Side-chain changes in an antibody Fv modelled against a DUF2922 domain protein

The antibody Fv covered a largely polar surface of β-strands and adjoining loops on its target, a DUF2922 domain-containing protein from Mesoaciditogaceae. All structures and binding outcomes were predictions drawn from modelled interfaces, and none was measured.

Target sequence, possibly one domain of a longer protein: MKYLNLRWINSQDSSQRALRISDPKDGLTQDEVTAFMQKVVSTNLLQTSKNSMVDTVDSATIVDTTSTELFNLIQ

Starting Fv: VH: QVQLQESGPGLVKPSETLSLTCTVSGGSISDPRYAWTWIRQSPGKGLEWIGHIFARGKANYNPSLKSRLTISIDTSKTQFSLKLSSVTAADTAIYYCVRESGSGLSAIWGQGTMVTVSS VL: DIQMTQSPSSLSASVGDRVTITCQASQDIDDYLNWYQQKPGKAPKLLIYDASILQTGVPSRFSGSGSGTDFTFTISSLQPEDIATYFCQHNYSAPRAFGGGTKVEIK

Structure prediction before any mutation:
Amino acid sequence: MKYLNLRWINSQDSSQRALRISDPKDGLTQDEVTAFMQKVVSTNLLQTSKNSMVDTVDSATIVDTTSTELFNLIQ
Amino acid sequence: QVQLQESGPGLVKPSETLSLTCTVSGGSISDPRYAWTWIRQSPGKGLEWIGHIFARGKANYNPSLKSRLTISIDTSKTQFSLKLSSVTAADTAIYYCVRESGSGLSAIWGQGTMVTVSS
Amino acid sequence: DIQMTQSPSSLSASVGDRVTITCQASQDIDDYLNWYQQKPGKAPKLLIYDASILQTGVPSRFSGSGSGTDFTFTISSLQPEDIATYFCQHNYSAPRAFGGGTKVEIK
Repeated sequence: MKYLNLRWINSQDSSQRALRISDPKDGLTQDEVTAFMQKVVSTNLLQTSKNSMVDTVDSATIVDTTSTELFNLIQ
Repeated sequence: QVQLQESGPGLVKPSETLSLTCTVSGGSISDPRYAWTWIRQSPGKGLEWIGHIFARGKANYNPSLKSRLTISIDTSKTQFSLKLSSVTAADTAIYYCVRESGSGLSAIWGQGTMVTVSS
Repeated sequence: DIQMTQSPSSLSASVGDRVTITCQASQDIDDYLNWYQQKPGKAPKLLIYDASILQTGVPSRFSGSGSGTDFTFTISSLQPEDIATYFCQHNYSAPRAFGGGTKVEIK
């Protein structure tokens, strides 16, 4: 099973929201994903698990039997 | 390659202030997406998250330490620091500085520095 | 504040054994739980995040499961290089907290 794991945070309380999108399109670029995630921040539509507004993009990962990293602030 | 190195005195007297600095090399400390974090480890308490600071100055502290704790960041020196006042033997530990993503996924750890609180 | 209770505090097993470690959160933390491995004299290393997702480069014998308050970490077939202390940690929000750790030894 293949999905896109997107993660945002609220920078004040360090709470987060991860969204998982099934069957992401082939050939999805880092720029496309980043632009989408920044749009989510700018439109104030998404809240963390603590109901804080997301304000910072954290990471995006394609997950399957072998994870493929798009970008990651861990390393 | 980004590296973190703790520095400061290894011995601190009871009731004094413990002061540590983490120097970041091979990269910038100004990226607002990272949390610059202190974690300590002692035989009695294991791993304990102390707190973190973002480049813009927002800090979050462990409530058990908050009344004695200040974490600061100096982007011009590429450093962040820890001050813990009124120390006791319970503050004896290895102190690590850590770069985390803002979500708290730890990626880059310093080597750790041993701090002993003793007369 | 969220406390993490980890068990057992230590265990001893043979090479090839299945090893299981549990962690319980004092409140629902969704799946925002990490597992770390720490070898003597070294800083902890992230193995698993979001309760079940292996960090890049981590062998498949390591796995995690759970959500809410109850979490399990498993080594399917213990290897000599897996001698370490293992910690859970929540990253649901700040402040973070670690479990007490589980020291794993080879018989």

Residues were numbered sequentially along each chain, not by an antibody scheme, and those marked VH or VL belong to the binder. In the starting model, VL lay across target Asn5, Arg7 and the stretch from Asp13 to Arg20, and reached the loop bearing Ser49 and Lys50. VH met target Arg7, Ile9, Gln12, Ser14, Asp58, Leu73 and Ile74. Each mutant was built on, and compared with, the best design up to that point, called the template.

(1) VL R96H, when placed in the template, shifted predicted binding very unfavorably. VL Arg96, in CDR-L3, had donated a hydrogen bond to the backbone of target Ser14, whereas the histidine mutant could not be positioned on the target with confidence. Histidine is shorter and mostly uncharged, so it may have been unable to reach that backbone. The arginine was retained.

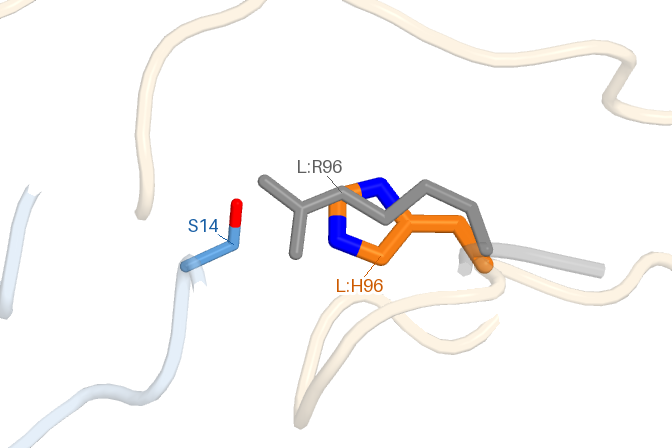
VL R96H beside target Ser14, with the old side chain in gray, the new one in orange and the target in blue. Only one of the repeated predictions is pictured each time, with dashes for its possible hydrogen bonds; some don't hold up in repeat predictions, and the text doesn't count them.

(2) According to the model, VL S52F likely enhanced binding. VL Ser52, in CDR-L2, had made no consistent contact with the target. The phenylalanine packed against target Arg20, and neighboring VL Ile53 came to rest on target Val63. An aromatic ring can lie along the aliphatic stem or flat guanidinium group of an arginine, so the gain plausibly came from covering surface that serine had left unused. This mutant became the template.

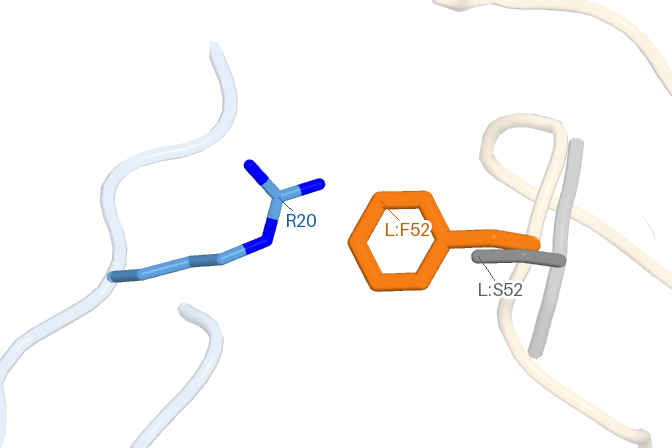
VL S52F and target Arg20.

(3) Were VH S103Y/A107N adopted, the target would be expected to be held far more weakly. Both positions lie in CDR-H3. VH Ser103 had packed against target Arg7 and Gln16, hydrogen-bonding to Gln16 and Asp58 through its backbone and to Asp58 through its hydroxyl, while VH Ala107 had no stable contact. The mutant gave no reliable bound arrangement. A tyrosine may have been too bulky for so closely surrounded a site, although the two changes were not separated. Neither was kept.

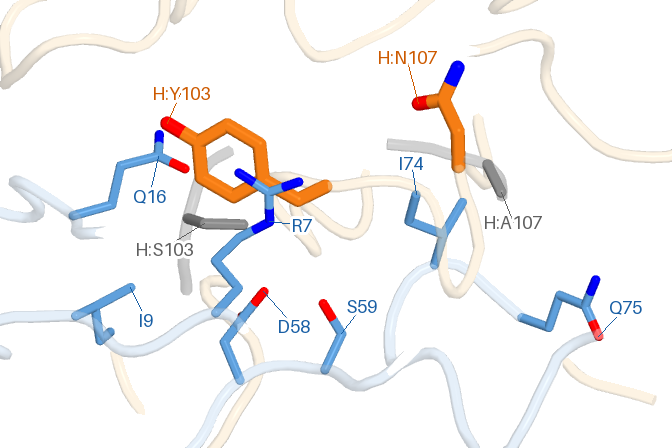
VH S103Y/A107N laid onto the template's pose, with target Arg7, Gln16 and Asp58 among the residues drawn.

(4) In silico, the affinity of the VL A94N mutant declined steeply relative to the template. VL Ala94, in CDR-L3, had formed a backbone-to-backbone hydrogen bond with target Asp13, and with asparagine the binding mode became uncertain. Because that bond does not involve the side chain, the contacts did not directly explain the loss. Asparagine might have altered the loop conformation or fitted poorly against the target loop. Alanine stayed.

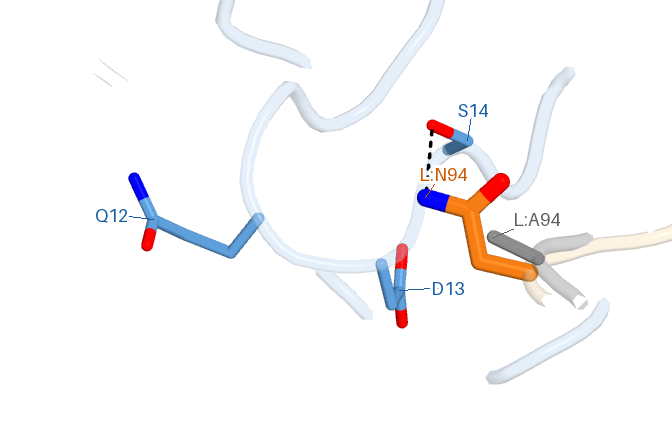
VL A94N next to target Gln12, Asp13 and Ser14.

(5) Once VL Y92E was introduced, the Fv became a tighter binder in the prediction. VL Tyr92, in CDR-L3, had packed on target Ser49 and Lys50 and hydrogen-bonded to the Ser49 backbone. Glutamate preserved the packing, hydrogen-bonded to Ser49 and added a salt bridge with Lys50. Nearby, VL Asp30 traded its hydrogen bond to Ser49 for a salt bridge with target Arg17, and VL Ser93 packed on Lys50. The new charge pairing apparently outweighed losses in CDR-H3, where VH Gly102 gave up a backbone hydrogen bond to target Asp58 and VH Ser103 no longer packed on target Gln16. The change was carried forward.

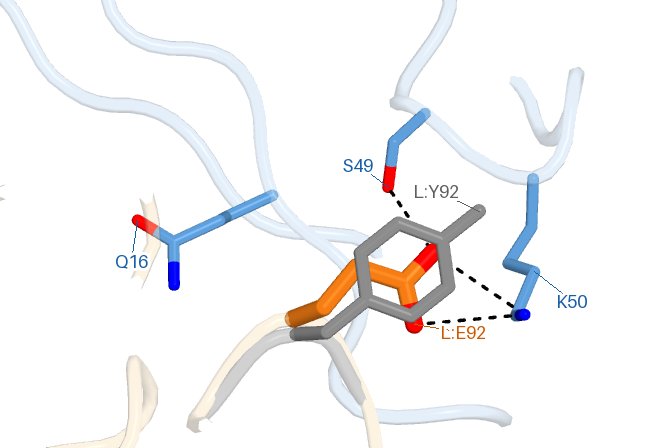
VL Y92E with target Gln16, Ser49 and Lys50.

(6) Placing VH R33L and VL Y32H together in the template moved predicted binding sharply in the unfavorable direction. VH Arg33, in CDR-H1, had packed on target Leu73. VL Tyr32, in CDR-L1, had packed on target Gln16 and hydrogen-bonded to the backbone of Ala18. No dependable complex was obtained for the mutant. Histidine keeps a ring but lacks the reach of the tyrosine hydroxyl, which may have mattered, though the leucine could also have contributed. Both changes were dropped.

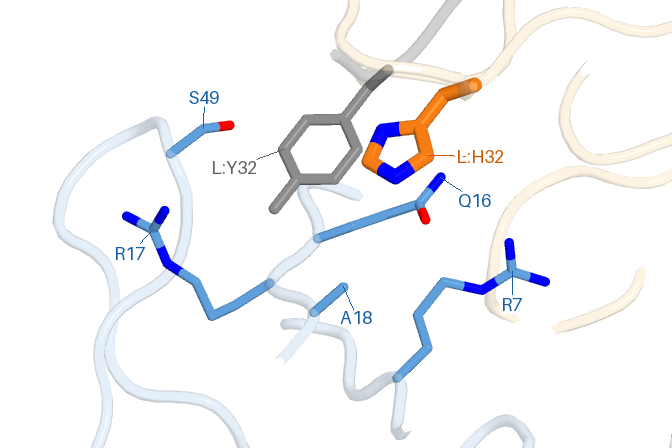
The VL Y32H change, with target Gln16, Arg17 and Ala18 among its neighbors.

(7) The model indicated that VL I53T likely had no appreciable effect on binding. VL Ile53, in CDR-L2, had packed on target Val63. Threonine, which is also β-branched, maintained that contact and added a hydrogen bond to target Tyr3. The bond may merely have offset the smaller nonpolar surface and the cost of removing water from a hydroxyl. The template kept its isoleucine.

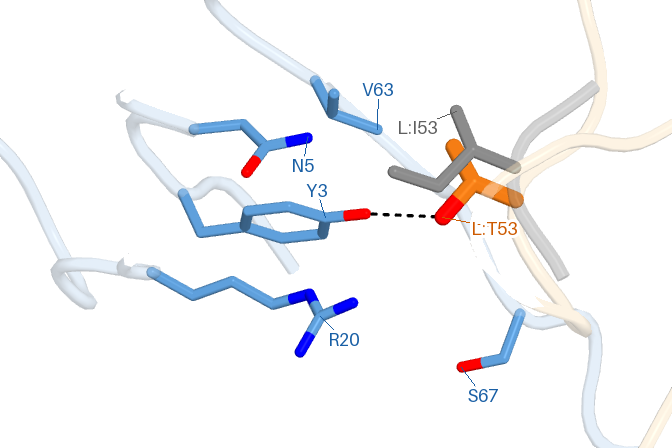
VL I53T among target residues including Tyr3 and Val63.

(8) With VH S103R and VL D31T adopted, the predicted hold on the target would be much weaker. VH Ser103 had hydrogen-bonded to target Asp58 and, through its backbone, to Gln16, while VL Asp31 in CDR-L1 had formed a salt bridge with target Arg20. The model could not settle on a placement for this mutant. Arginine might have paired with Asp58, but it also brought bulk and positive charge toward target Arg7, and threonine could not sustain the salt bridge. The blame could not be divided, and the template was unchanged.

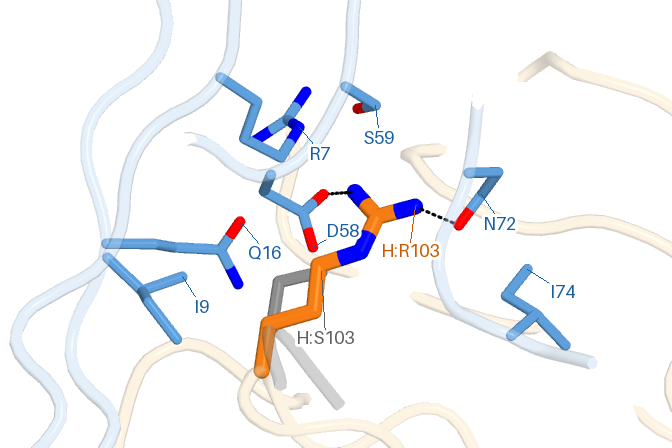
The VH S103R change, with target Arg7, Gln16 and Asp58 among the residues shown.

(9) The computed affinity of the VL E92K mutant fell far below that of the template. Lysine still packed on target Ser49 and Lys50, but the glutamate's hydrogen bond and salt bridge were gone. VL Asp30 also lost its salt bridge with target Arg17, although VH Ser103 regained packing on target Gln16. Tyrosine, glutamate and lysine all packed against the same loop, so their differences were most simply attributed to charge: beside Lys50, the predictions put negative ahead of neutral, and positive last. Glutamate was retained.

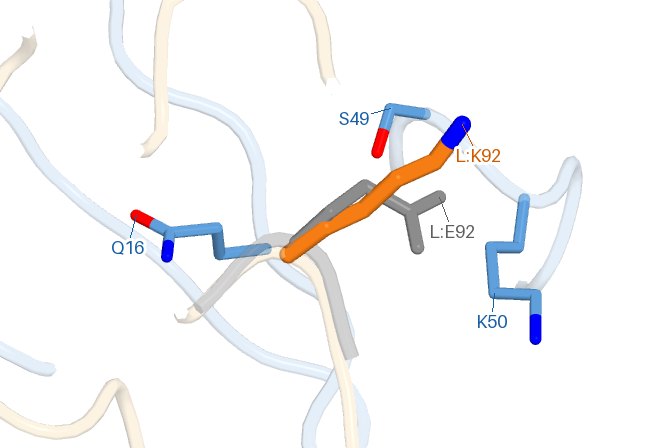
VL E92K with target Gln16, Ser49 and Lys50.

(10) After VL Y49S/A94V was introduced, the Fv was predicted to be a weaker binder. VL Tyr49, a framework residue, had only grazed target Asn5, Arg7 and Thr61, and serine made no lasting contact. VL Val94 preserved the backbone hydrogen bond with target Asp13 and added packing on Asp13 and Ser14, so a side chain larger than alanine could be accommodated there. Removing the tyrosine ring may have cost more than its light contacts suggested, but the valine could not be cleared of blame. Neither change was taken up.

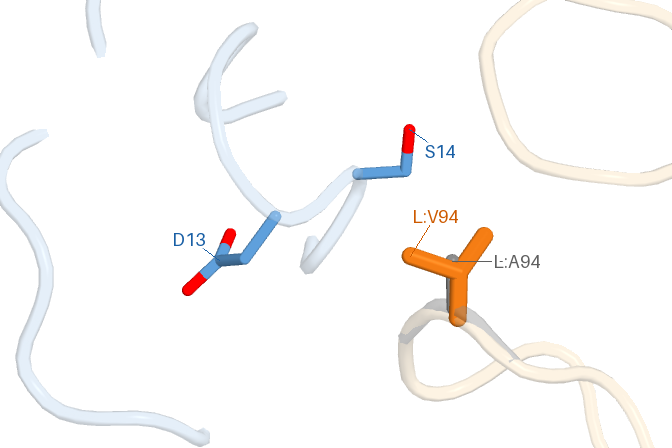
The VL A94V change beside target Asp13 and Ser14.

(11) VH S103R with VL Y32M, when placed in the template, gave a large unfavorable shift in predicted binding. The changes replaced the serine that bonded to target Gln16 and Asp58 and the tyrosine that engaged Gln16 and the Ala18 backbone. The resulting complex was too uncertain for contacts to be assigned. Methionine has neither a ring nor a hydroxyl, and arginine may have crowded CDR-H3, so either change could have been responsible. Both were discarded.

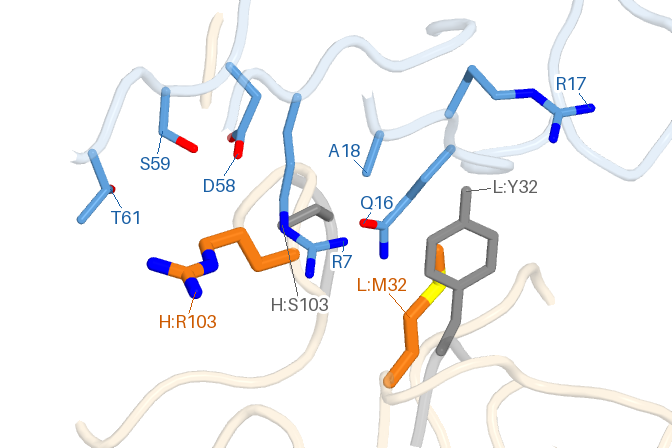
VH S103R and VL Y32M, with target Arg7, Gln16, Ala18 and Asp58 among the residues drawn.

(12) By the model's estimate, VH S101D with VL D31E likely strengthened binding. The local contacts did not account for this. VH Ser101, in CDR-H3, had packed on target Ile74, whereas the aspartate sat near the like charge of target Asp58. VL Glu31 only brushed target Ala18 and Arg20, in place of the former salt bridge with Arg20. Hydrogen bonds from VH Ser103 to Asp58 and from VL Arg96 to the Ser14 backbone were also lost.

The gains lay elsewhere: VH Arg33 hydrogen-bonded to the backbone of target Gln75, and VH Phe54 in CDR-H2 packed on target Ser11 and Ser14. A small reseating of VH may have been the cause, but neither change could be credited alone. The double mutant became the template.

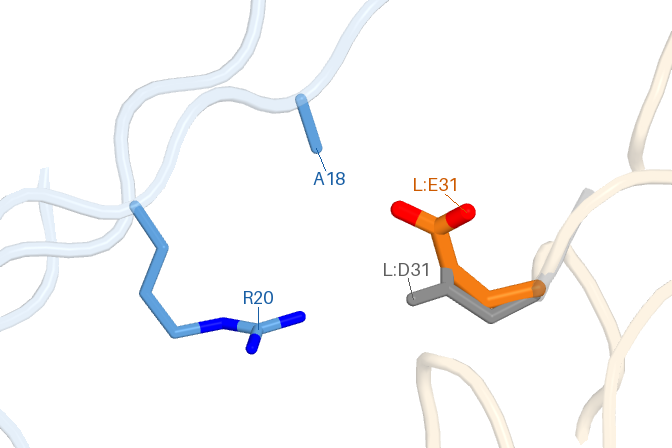
The VL D31E change with target Ala18 and Arg20.

(13) If VL Y32N were adopted, the target would be predicted to be held far less tightly. VL Tyr32 had continued to pack on target Gln16 and hydrogen-bond to the Ala18 backbone, and replacing it alone left no credible bound pose. Asparagine can form hydrogen bonds, but it was probably too short to reach that backbone and offered little surface for packing. Tyrosine was kept.

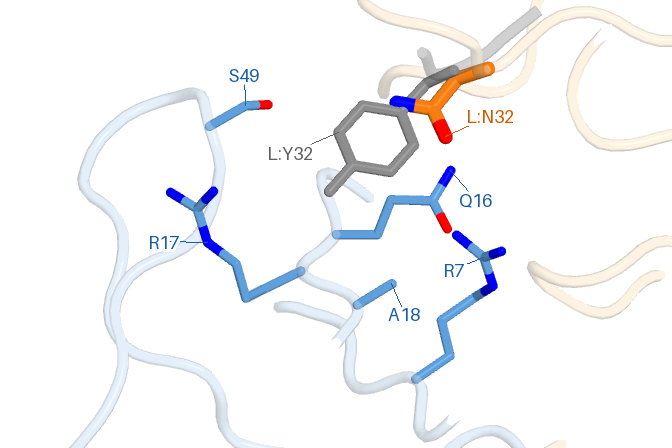
VL Y32N, with target Gln16 and Ala18 among the surrounding residues.

(14) In silico, the VL Y32R mutant's affinity dropped markedly from that of the template. Again, no well-defined complex emerged to replace the tyrosine's contacts with target Gln16 and Ala18. Arginine has length and hydrogen-bond donors, but it is flexible and would bring positive charge near target Arg7 and Arg17. Taken with the other replacements, this suggested that the site favored a rigid ring with a hydroxyl at its tip. The change was not adopted.

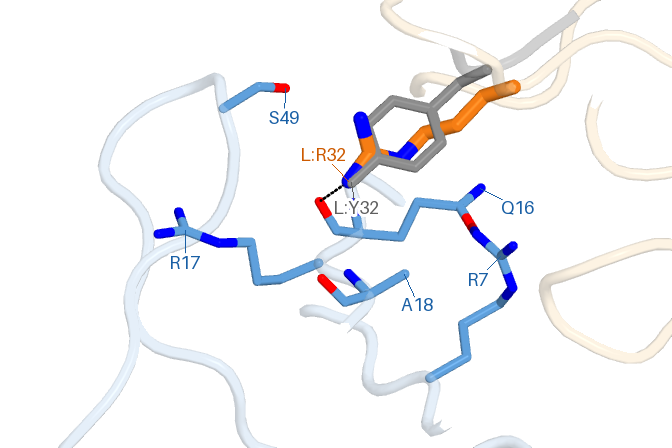
VL Y32R, with target Arg7, Gln16, Arg17 and Ala18 among the residues shown.

(15) Once VH S103K was introduced, the Fv became a much weaker binder in the model. Lysine packed on target Arg7, as serine had in this template. VH Arg33 lost its hydrogen bond to the target Gln75 backbone, while VL Arg96 regained its bond to the Ser14 backbone. These modest differences did not fully explain so large a decline. Repulsion from Arg7 may have contributed, but bulk was the feature shared with the earlier tyrosine and arginine replacements. Serine was retained.

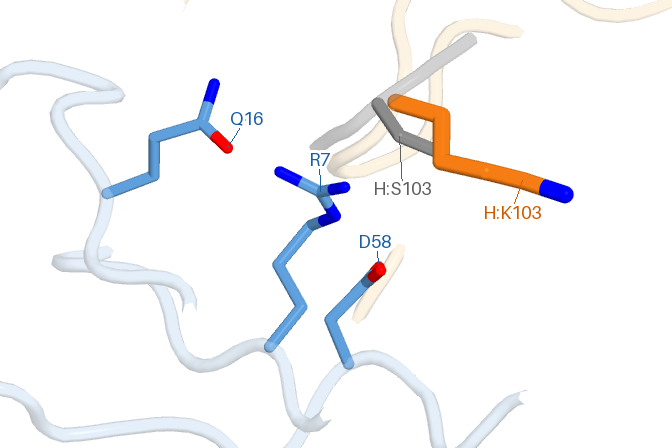
VH S103K with target Arg7, Gln16 and Asp58.

The best design overall was mutant 12, which carried VH S101D and VL D31E/S52F/Y92E. Its interface was modelled with confidence, and its predicted binding was far better than that of the starting Fv.

Final Fv: VH: QVQLQESGPGLVKPSETLSLTCTVSGGSISDPRYAWTWIRQSPGKGLEWIGHIFARGKANYNPSLKSRLTISIDTSKTQFSLKLSSVTAADTAIYYCVREDGSGLSAIWGQGTMVTVSS VL: DIQMTQSPSSLSASVGDRVTITCQASQDIDEYLNWYQQKPGKAPKLLIYDAFILQTGVPSRFSGSGSGTDFTFTISSLQPEDIATYFCQHNESAPRAFGGGTKVEIK

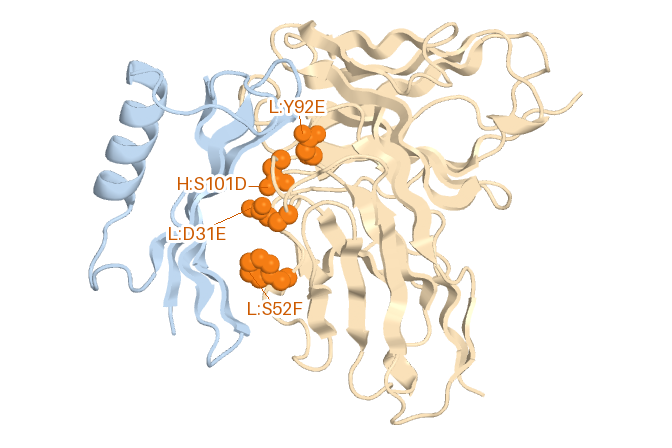
The final complex, with the target in pale blue, the binder in pale orange and the side chains that differ from the start as orange spheres.

Overall, the predictions favored a binder anchored on the target stretch from Asp13 to Ala18. They favored tyrosine at VL 32 for Gln16 and the Ala18 backbone, arginine at VL 96 for Ser14, and alanine at VL 94, whose backbone paired with Asp13. Around this core, the preferred design met basic target residues with acidic side chains: VL Glu92 at Lys50, VL Asp30 at Arg17 and VL Asp50 at Arg7, although only the first was tested directly. An aromatic ring at VL 52 suited target Arg20, and either isoleucine or threonine at VL 53 served against Val63. A small serine was preferred at VH 103, between target Arg7 and Asp58, while VH Asp101 and VL Glu31 were supported only as a pair.

The predictions argued against replacing VL Tyr32, placing a positive charge opposite target Lys50, enlarging VH Ser103, or introducing histidine at VL 96 or asparagine at VL 94.